Reading a Binder Round by Round: A Minibinder Against an Abasic Site Processing Protein

The target is an abasic site processing protein from Blautia, and the sequence below may be just one domain of it. Proteins of this family act on sites in DNA that have lost their base. The binder is a 65-residue minibinder. The structures and the binding changes described here are a model's predictions; none of them has been observed in an experiment.

Target sequence: MCSRYYIDPGMTEDISRVVQNIDGRIWLAQGDTRPTDVAPVIGQSEHGLELGICRWGYPLSKSKGLVINARVETVLDKPSFQNGILYHRLLIPAGGFYEWNSLKEKSIFTRLDSSVLYMAGFCDWFDNSKMPVLLQA
Starting binder sequence: VSQREVFEIALERARERIRRRRPDGRETVVPAVAADQGRAVAASASGDSRSLFRRLVDVLRRRRR

Co-folded model of the target and the binder:
């Protein structure tokens, strides 16, 4: 389960080659991105791919806290995820991500050429939030 | 002429190999899908998560119509 990834300054150049309309600069928080953080995302628009921002994690109410990942094999069957996965799909750029094993040993995962990783995700809006909420798939 | 669906881009990236670096400095090269998020990676260990991801992309492509 991915619960942390990082953003670094080199990503801005790679992202600028992918997105269509970069009017002005979105200044990205640099460093580790954790659940509840605001993070850059890439979404589809009528003009191509565009950079935006989302907060990581679905605040699904009565459940125990934040839902931060979705399983590809079941995402279409979960009512809470359907609107996001059907209509608000995103790419999530990262310099790399972390995974811990059962012994709490951290591994760091990066592309072989050190370019940007693009992860699959989607978003929705909750509780009249002004900020879209990201669920990482 | 065509806009590429964002999950199609992610699927192409999932075929790529990535570097795993452990705390002792050891590095290995693994498929991106195998190195993915913990619970999703754990589920894919018993099955082919790349095949499931491709199936998801295909279903979403059809639903756009």
């Amino acid at each position: 389960m991915c619960s942390r990834y990082y953003i670094d300054p080199g990503m801005t150049e790679d992202i600028s080659r992918v997105v269509q309309n970069i009017d002005g600069r979105i200044w990205l928080a640099q460093g580790d991105t954790r659940p509840t953080d605001v993070a850059p995302v890439i979404g589809q628009s009528e003009h191509g791919l565009e950079l935006g921002i989302c907060r990581w994690g679905y605040p699904l109410s009565k459940s125990k806290g934040l839902v931060i990942n979705a399983r590809v094999e079941t995402v279409l069957d979960k009512p809470s995820f359907q609107n996001g996965i059907l209509y608000h799909r995103l790419l999530i750029p990262a310099g790399g991500f972390y995974e811990w094993n059962s012994l709490k040993e951290k591994s760091i995962f990066t592309r072989l050429d050190s370019s940007v990783l693009y992860m699959a995700g989607f978003c929705d809006w909750f509780d009249n939030s002004k900020m879209p909420v990201l669920l990482q798939a | 002429v065509s806009q590429r669906e964002v999950f199609e881009i992610a699927l192409e990236r999932a075929r790529e190999r990535i570097r795993r670096r452990r705390p002792d400095g050891r590095e290995t090269v693994v498929p991106a899908v195998a190195a993915d998020q913990g619970r999703a990676v754990a589920a894919s260990a018993s099955g082919d998560s790349r095949s499931l991801f491709r199936r998801l992309v295909d279903v979403l492509r059809r639903r756009r119509r």

The starting binder has two helices joined by a stretch of loops and short strands. How it sits on the target is unsettled: the model gives no placement that can be trusted, so no starting contact can be named. In each round, one or more mutations are made to the parent, the best design so far. A40N means that Ala40 of the binder becomes Asn. Try to answer each question before reading on.

1. A40N changes Ala40, in a loop of the binder, from a small nonpolar residue to a polar one. Its contacts with the target are unknown, because the parent's placement is unsettled. True or false: with A40N, the binder no longer binds the target as well as the parent.
Prediction: False; it binds about as well. Asn40 has no reliable placement either, so the contacts offer no explanation. The parent stays as it was.

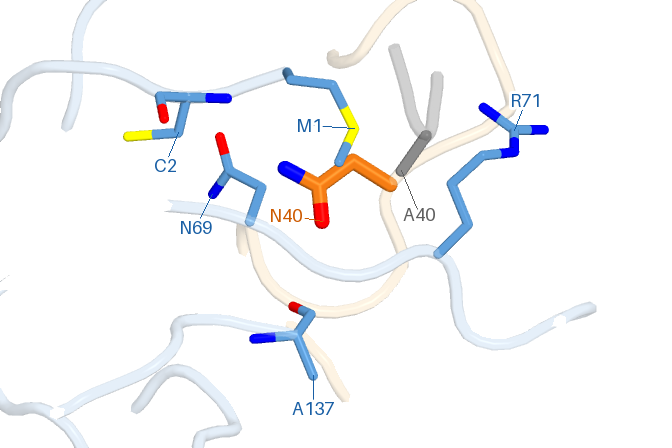
Close-up of A40N with the target's Met1, Cys2, Asn69, Arg71 and Ala137; the old side chain is gray, the new one orange and the target's residues blue. Each close-up shows one of several predicted models, with close polar atoms joined by dashes; a bond that most other predictions lack is treated as absent in the text.

2. R20L/A35V replaces a charged arginine in the first strand with a greasy leucine, and enlarges a loop alanine to valine. Neither old residue has a dependable contact to report. What's the verdict on R20L/A35V?
Prediction: Unfavourable, with weaker binding. The placement remains uncertain, so no lost contact can be blamed, and the two mutations came together, so neither can be singled out. Both are dropped.

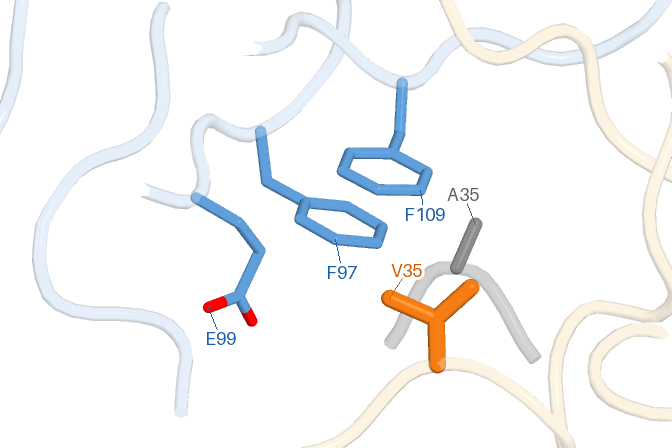
Close-up of A35V with the target's Phe97, Glu99 and Phe109.

3. Q3R/R4H/E5I works at the front end of the binder, in the loop before helix 1 and its first turn. It moves a positive charge to position 3, puts histidine at 4 and swaps an acid for isoleucine at 5. What the old residues touched is unknown. Does Q3R/R4H/E5I leave the binding affinity of the binder intact?
Prediction: Yes, affinity is about the same. The new residues have no trustworthy placement, so the contacts can't say whether the changes are harmless or cancel out. The parent is kept.

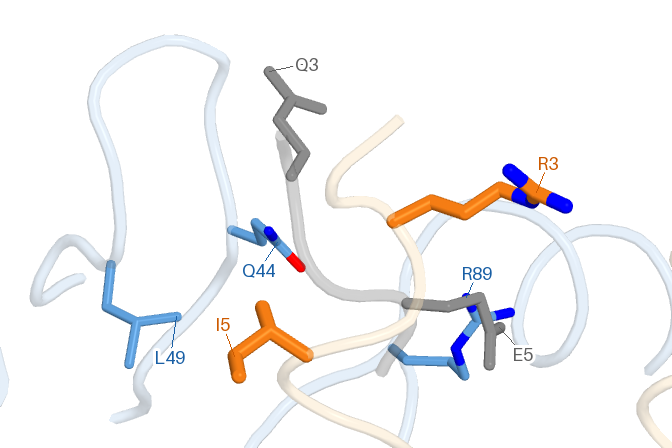
Close-up of Q3R and E5I, the old binder laid onto the new pose, with the target's Gln44, Leu49 and Arg89.

4. S2D/A10I/V57F spreads over three regions: the front loop, the middle of helix 1 and helix 2. Again, the old residues have no dependable contacts. True or false: with S2D/A10I/V57F, the binder no longer binds the target as well as the parent.
Prediction: False; it binds better now. The model also settles on a placement, in which Ile10 lies against the target's Leu91 and Ala120. Asp2 and Phe57 make no lasting contact. The larger greasy side chain at 10 may help, but the three mutations came together and the credit can't be divided. All three are carried forward.

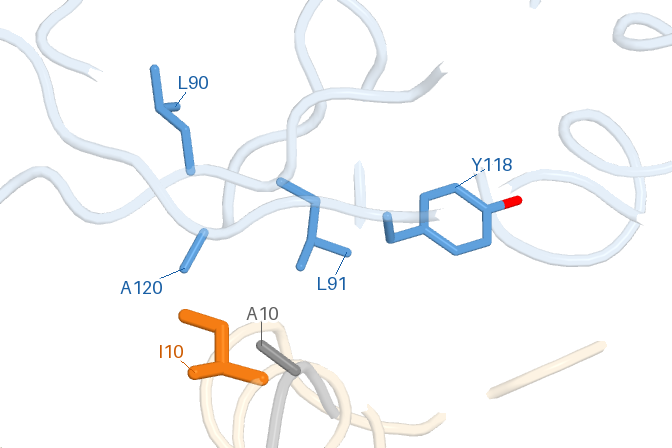
Close-up of A10I with the target's Leu90, Leu91, Tyr118 and Ala120.

5. R17Y sits in the first strand, where the parent's Arg17 only grazes the target's Leu112. The mutation trades a long positive side chain for an aromatic ring. What's the verdict on R17Y?
Prediction: Unfavourable, with much weaker binding. The model no longer finds a dependable placement for the binder. So slight a contact doesn't account for so large a drop, and the cause stays open. Arg17 is kept.

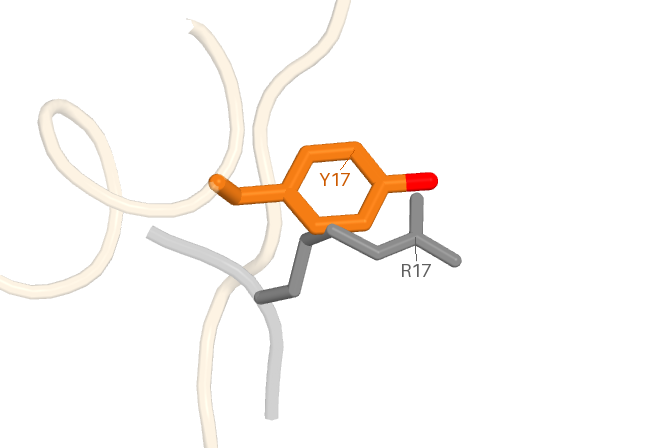
Close-up of R17Y, the variant laid onto the parent's pose, with no target residue close enough to be drawn.

6. Q3Y/R13K pairs the front loop with helix 1. Gln3 has no lasting contact in the parent, while Arg13 lies against the target's Tyr118. Does Q3Y/R13K leave the binding affinity of the binder intact?
Prediction: No, affinity drops. The reliable placement is lost, and with it any view of what Tyr3 and Lys13 touch. Since the mutations came together, the loss can't be pinned on either. The parent stands.

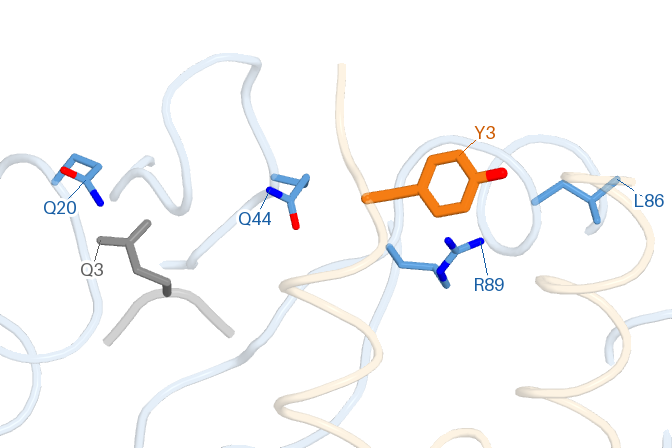
Close-up of Q3Y, the variant laid onto the parent's pose, with the target's Gln20, Gln44, Leu86 and Arg89.

7. R13M returns to position 13 by itself, replacing the arginine that rests on the target's Tyr118 with an uncharged, flexible side chain. True or false: with R13M, the binder no longer binds the target as well as the parent.
Prediction: False; it binds better now. Met13 keeps Tyr118 and adds the target's Arg111. A likely reason is charge: the old arginine would have been repelled by Arg111, and methionine is not. R13M joins the parent.

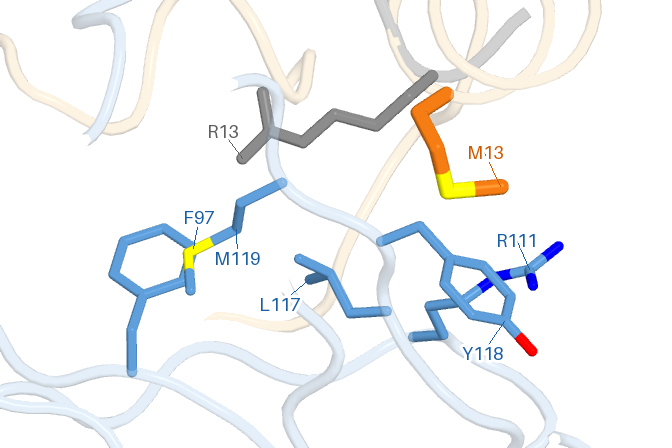
Close-up of R13M with the target's Phe97, Arg111, Leu117, Tyr118 and Met119.

8. V6Y is in the first turns of helix 1. The parent's Val6 nestles among the target's Gly43, Gln44, Arg89, Leu90 and Leu91, and its backbone hydrogen-bonds to Gln44. What's the verdict on V6Y?
Prediction: Unfavourable, with weaker binding. The whole placement shifts. Tyr6 now touches Ile85, Arg89, Ala120 and Gly121, and its side chain hydrogen-bonds to the backbone of Gly121. The binder's Val1 gains contacts with Arg89, but Glu5 loses Gln44, Ile9 loses Tyr118 and Ile10 loses Leu91. Tyrosine is probably too bulky for the spot valine filled. Val6 is kept.

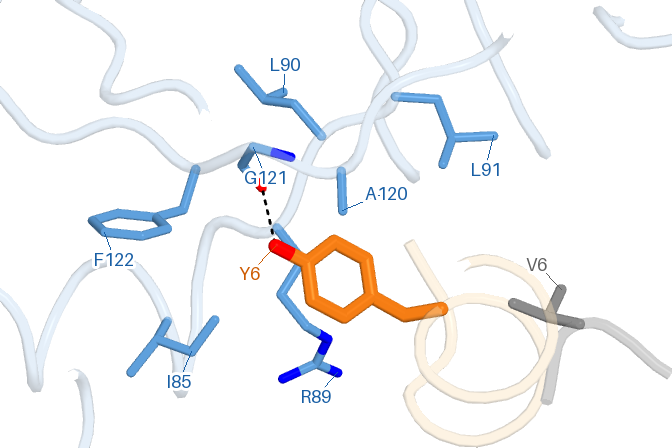
Close-up of V6Y, the old binder laid onto the new pose, with the target's Ile85, Arg89, Leu90, Leu91, Ala120, Gly121 and Phe122.

9. F7D, next door in helix 1, swaps a large aromatic residue for a small acid. The parent's Phe7 has only a fleeting contact with the target's Arg89. Does F7D leave the binding affinity of the binder intact?
Prediction: No, affinity actually increases. Asp7 forms a salt bridge with Arg89, and this pairing of opposite charges is the likely reason. Elsewhere, the side chain of Gln3 gains a hydrogen bond to the backbone of His88, and Phe53 reaches Ala120. F7D joins the parent.

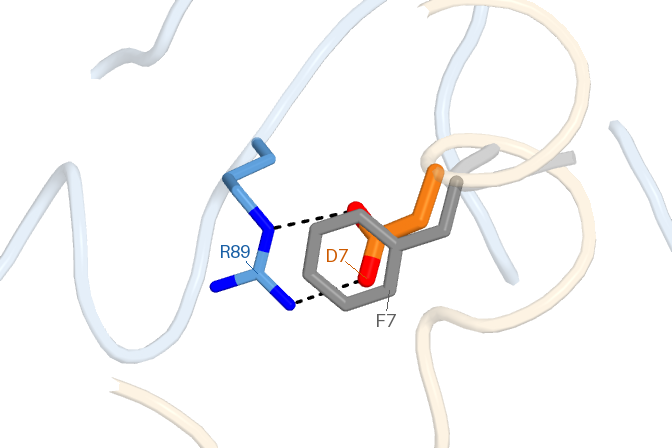
Close-up of F7D with the target's Arg89.

10. E5R reverses the charge at the start of helix 1. The parent's Glu5 hydrogen-bonds to the target's Gln44 through both backbone and side chain, and lies against Gln44 and Leu49. True or false: with E5R, the binder no longer binds the target as well as the parent.
Prediction: False; it binds about as well. Arg5 keeps only Leu49, and both Gln3 and the backbone of Val6 lose contacts with Gln44. The contacts alone would suggest a loss, so they don't explain this result. Glu5 stays.

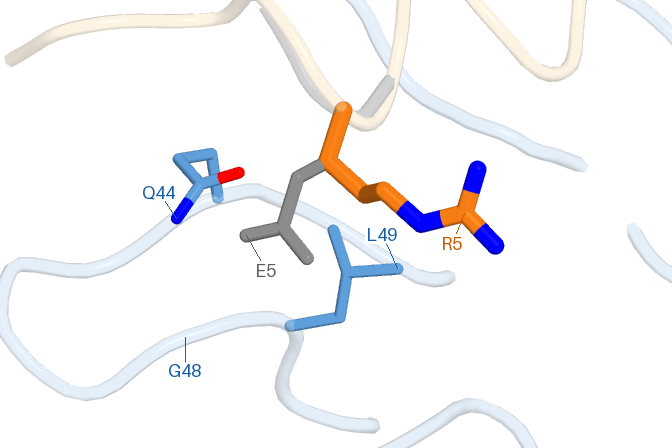
Close-up of E5R with the target's Gln44, Gly48 and Leu49.

11. R15G/L60I touches both helices. Arg15 has no lasting contact in the parent, while Leu60 in helix 2 lies against the target's Ile85, Leu86 and Arg89. What's the verdict on R15G/L60I?
Prediction: Favourable: binding improves. Gly15 still makes no lasting contact, and Ile60 touches the same three residues as before. Elsewhere, Leu52 gains Ala137 and Arg64 gains Tyr87, while Val33 loses Ala137. These small shifts don't clearly explain the gain, and the two mutations can't be separated. Both are carried forward.

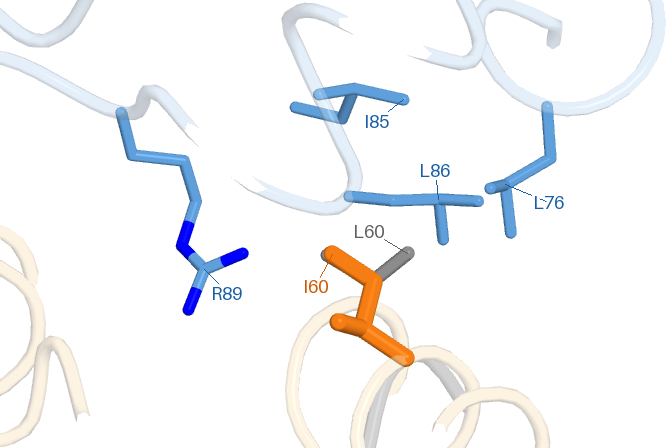
Close-up of L60I with the target's Leu76, Ile85, Leu86 and Arg89.

12. A35P stiffens a loop where the parent's Ala35 rests on the target's Phe97 and Phe109. Does A35P leave the binding affinity of the binder intact?
Prediction: Yes, affinity is about the same. Pro35 keeps Phe97 but loses Phe109. The binder's Asp36 also no longer sits close to the target's Glu99, another negative charge, and that relief may offset the lost contact. Ala35 stays.

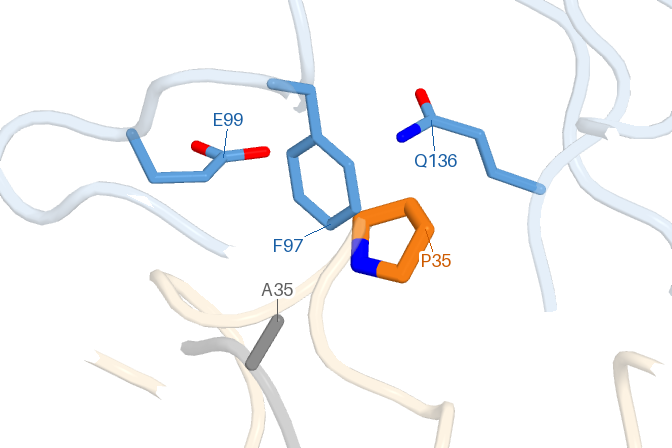
Close-up of A35P, the old binder laid onto the new pose, with the target's Phe97, Glu99 and Gln136.

13. E5R comes up again, now on a parent that carries R15G/L60I. Glu5 makes the same contacts as before, with the target's Gln44 and Leu49. True or false: with E5R, the binder no longer binds the target as well as the parent.
Prediction: False; it binds about as well. Arg5 again holds only Leu49. Gln3 and the backbone of Val6 lose Gln44, and Val6 also loses Gly43. The lost contacts again come without a predicted penalty. Glu5 remains.

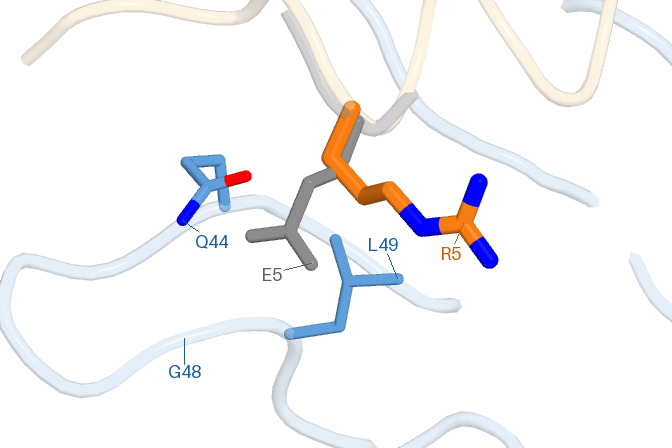
Close-up of E5R on the newer parent, with the target's Gln44, Gly48 and Leu49.

14. I10Y/L56F/R63M makes one change in helix 1 and two in helix 2. In the parent, Ile10 touches the target's Leu91 and Ala120, Leu56 touches Val72, Val75, Leu76 and Ile85, and Arg63 touches Leu76. What's the verdict on I10Y/L56F/R63M?
Prediction: Unfavourable, with weaker binding. Yet all three new residues gain contacts: Tyr10 adds Arg89 and hydrogen bonds to the backbone of Leu90 and Gly121, Phe56 adds Leu135, and Met63 adds Leu86. Against that, Val6 loses Gly43, Leu52 loses Ala137 and Phe53 loses Ala120. The larger side chains may disturb their neighbours, but no single mutation can be blamed. None is kept.

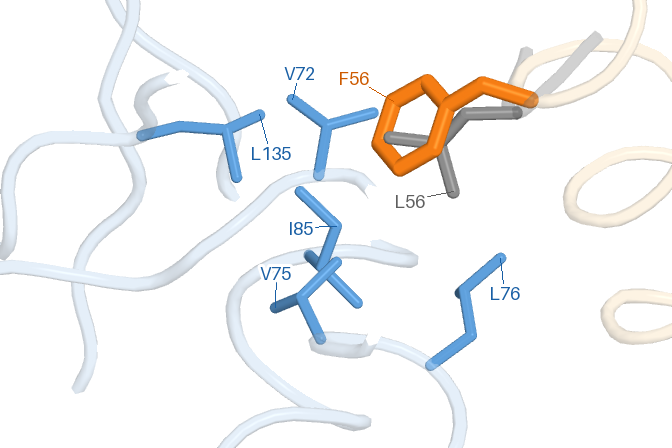
Close-up of L56F with the target's Val72, Val75, Leu76, Ile85 and Leu135.

15. I18L is a subtle swap in the first strand, where the parent's Ile18 lies against the target's Phe97 and Phe109. Does I18L leave the binding affinity of the binder intact?
Prediction: Yes, affinity is about the same. Leu18 keeps Phe97 and trades Phe109 for Thr110 and Arg111, while Leu52 loses Ala137. The two side chains are alike in size and greasiness, which probably explains the small effect. Ile18 stays.

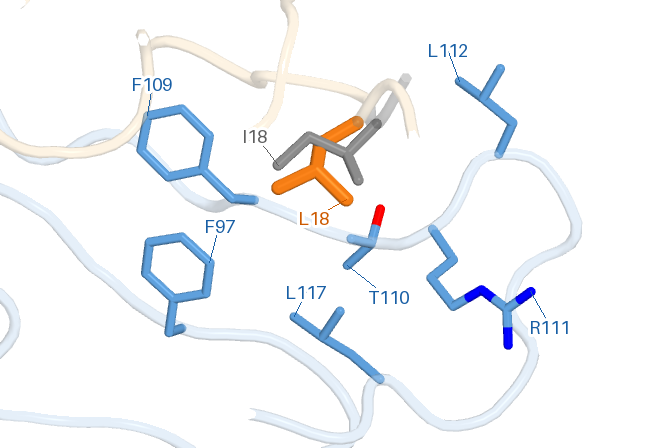
Close-up of I18L with the target's Phe97, Phe109, Thr110, Arg111, Leu112 and Leu117.

16. I10L tests another subtle swap, this time in helix 1, where the parent's Ile10 touches the target's Leu91 and Ala120. True or false: with I10L, the binder no longer binds the target as well as the parent.
Prediction: False; it binds about as well. Leu10 touches the same two residues, and only Leu52's contact with Ala137 is lost. A side chain of equal size and greasiness seems to serve equally well here. Ile10 stays.

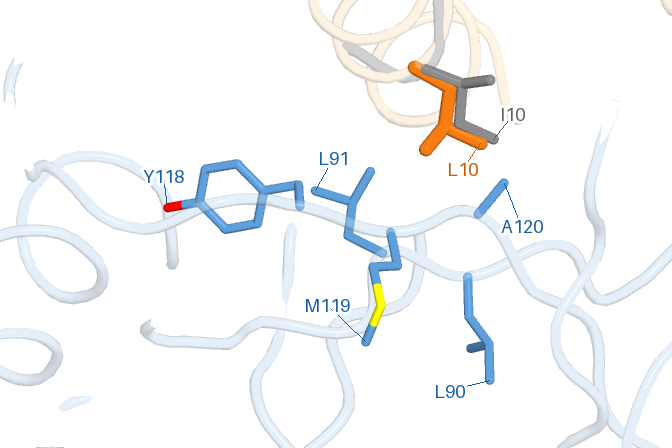
Close-up of I10L with the target's Leu90, Leu91, Tyr118, Met119 and Ala120.

The best design is therefore the parent from round 11, carrying S2D, F7D, A10I, R13M, R15G, V57F and L60I. It is predicted to bind far better than the starting binder, and the model is confident of its placement.

Final binder sequence: VDQREVDEIILEMAGERIRRRRPDGRETVVPAVAADQGRAVAASASGDSRSLFRRLFDVIRRRRR

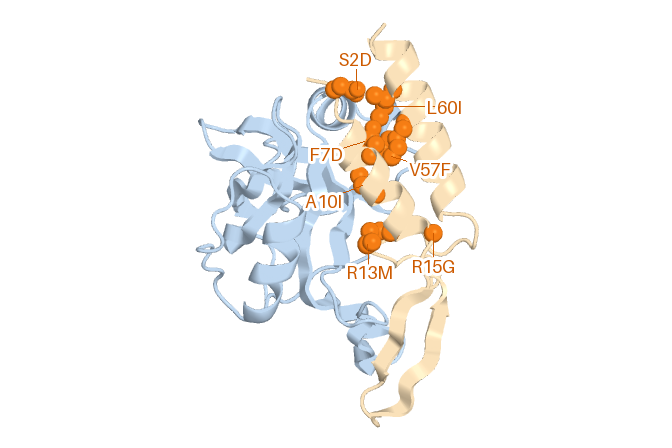
The whole final complex, with the target pale blue, the binder pale orange and the side chains that differ from the start shown as orange spheres.

What does this target want from a binder? Along helix 1, the predictions favor a compact greasy residue at 6, beside the target's Gln44 and Leu90, and an acid at 7 to pair with Arg89. At 10, isoleucine and leucine serve equally well against Leu91 and Ala120. At 13, uncharged methionine does better than arginine next to Arg111 and Tyr118. Position 5 is forgiving, since glutamate and arginine come out alike in both tests.

In the first strand, the predictions favor keeping Arg17, though its contacts don't show why, and either isoleucine or leucine at 18 against Phe97. Arg19, Arg20 and Arg21 hydrogen-bond to the stretch from Ser107 to Leu112; only Arg20 was varied, in a losing pair. The loop at 35 accepts alanine or proline.

Helix 2 offers a greasy face, with Leu52, Phe53, Leu56 and Ile60 set against Val72, Val75, Leu76, Ile85, Leu86 and Ala137. That pattern suggests keeping these positions nonpolar, but no mutation there was tested alone.

As for what to avoid, the predictions speak most clearly against tyrosine at 6 and 17. Tyrosine at 3 and 10 appeared only in losing combinations, so the doubt remains there. Matching charges also deserve care: the final binder still has Asp36 near the target's Glu99 and Arg64 near its Arg89, and whether easing either would help is untested, apart from A35P, which relieved the first without a predicted gain.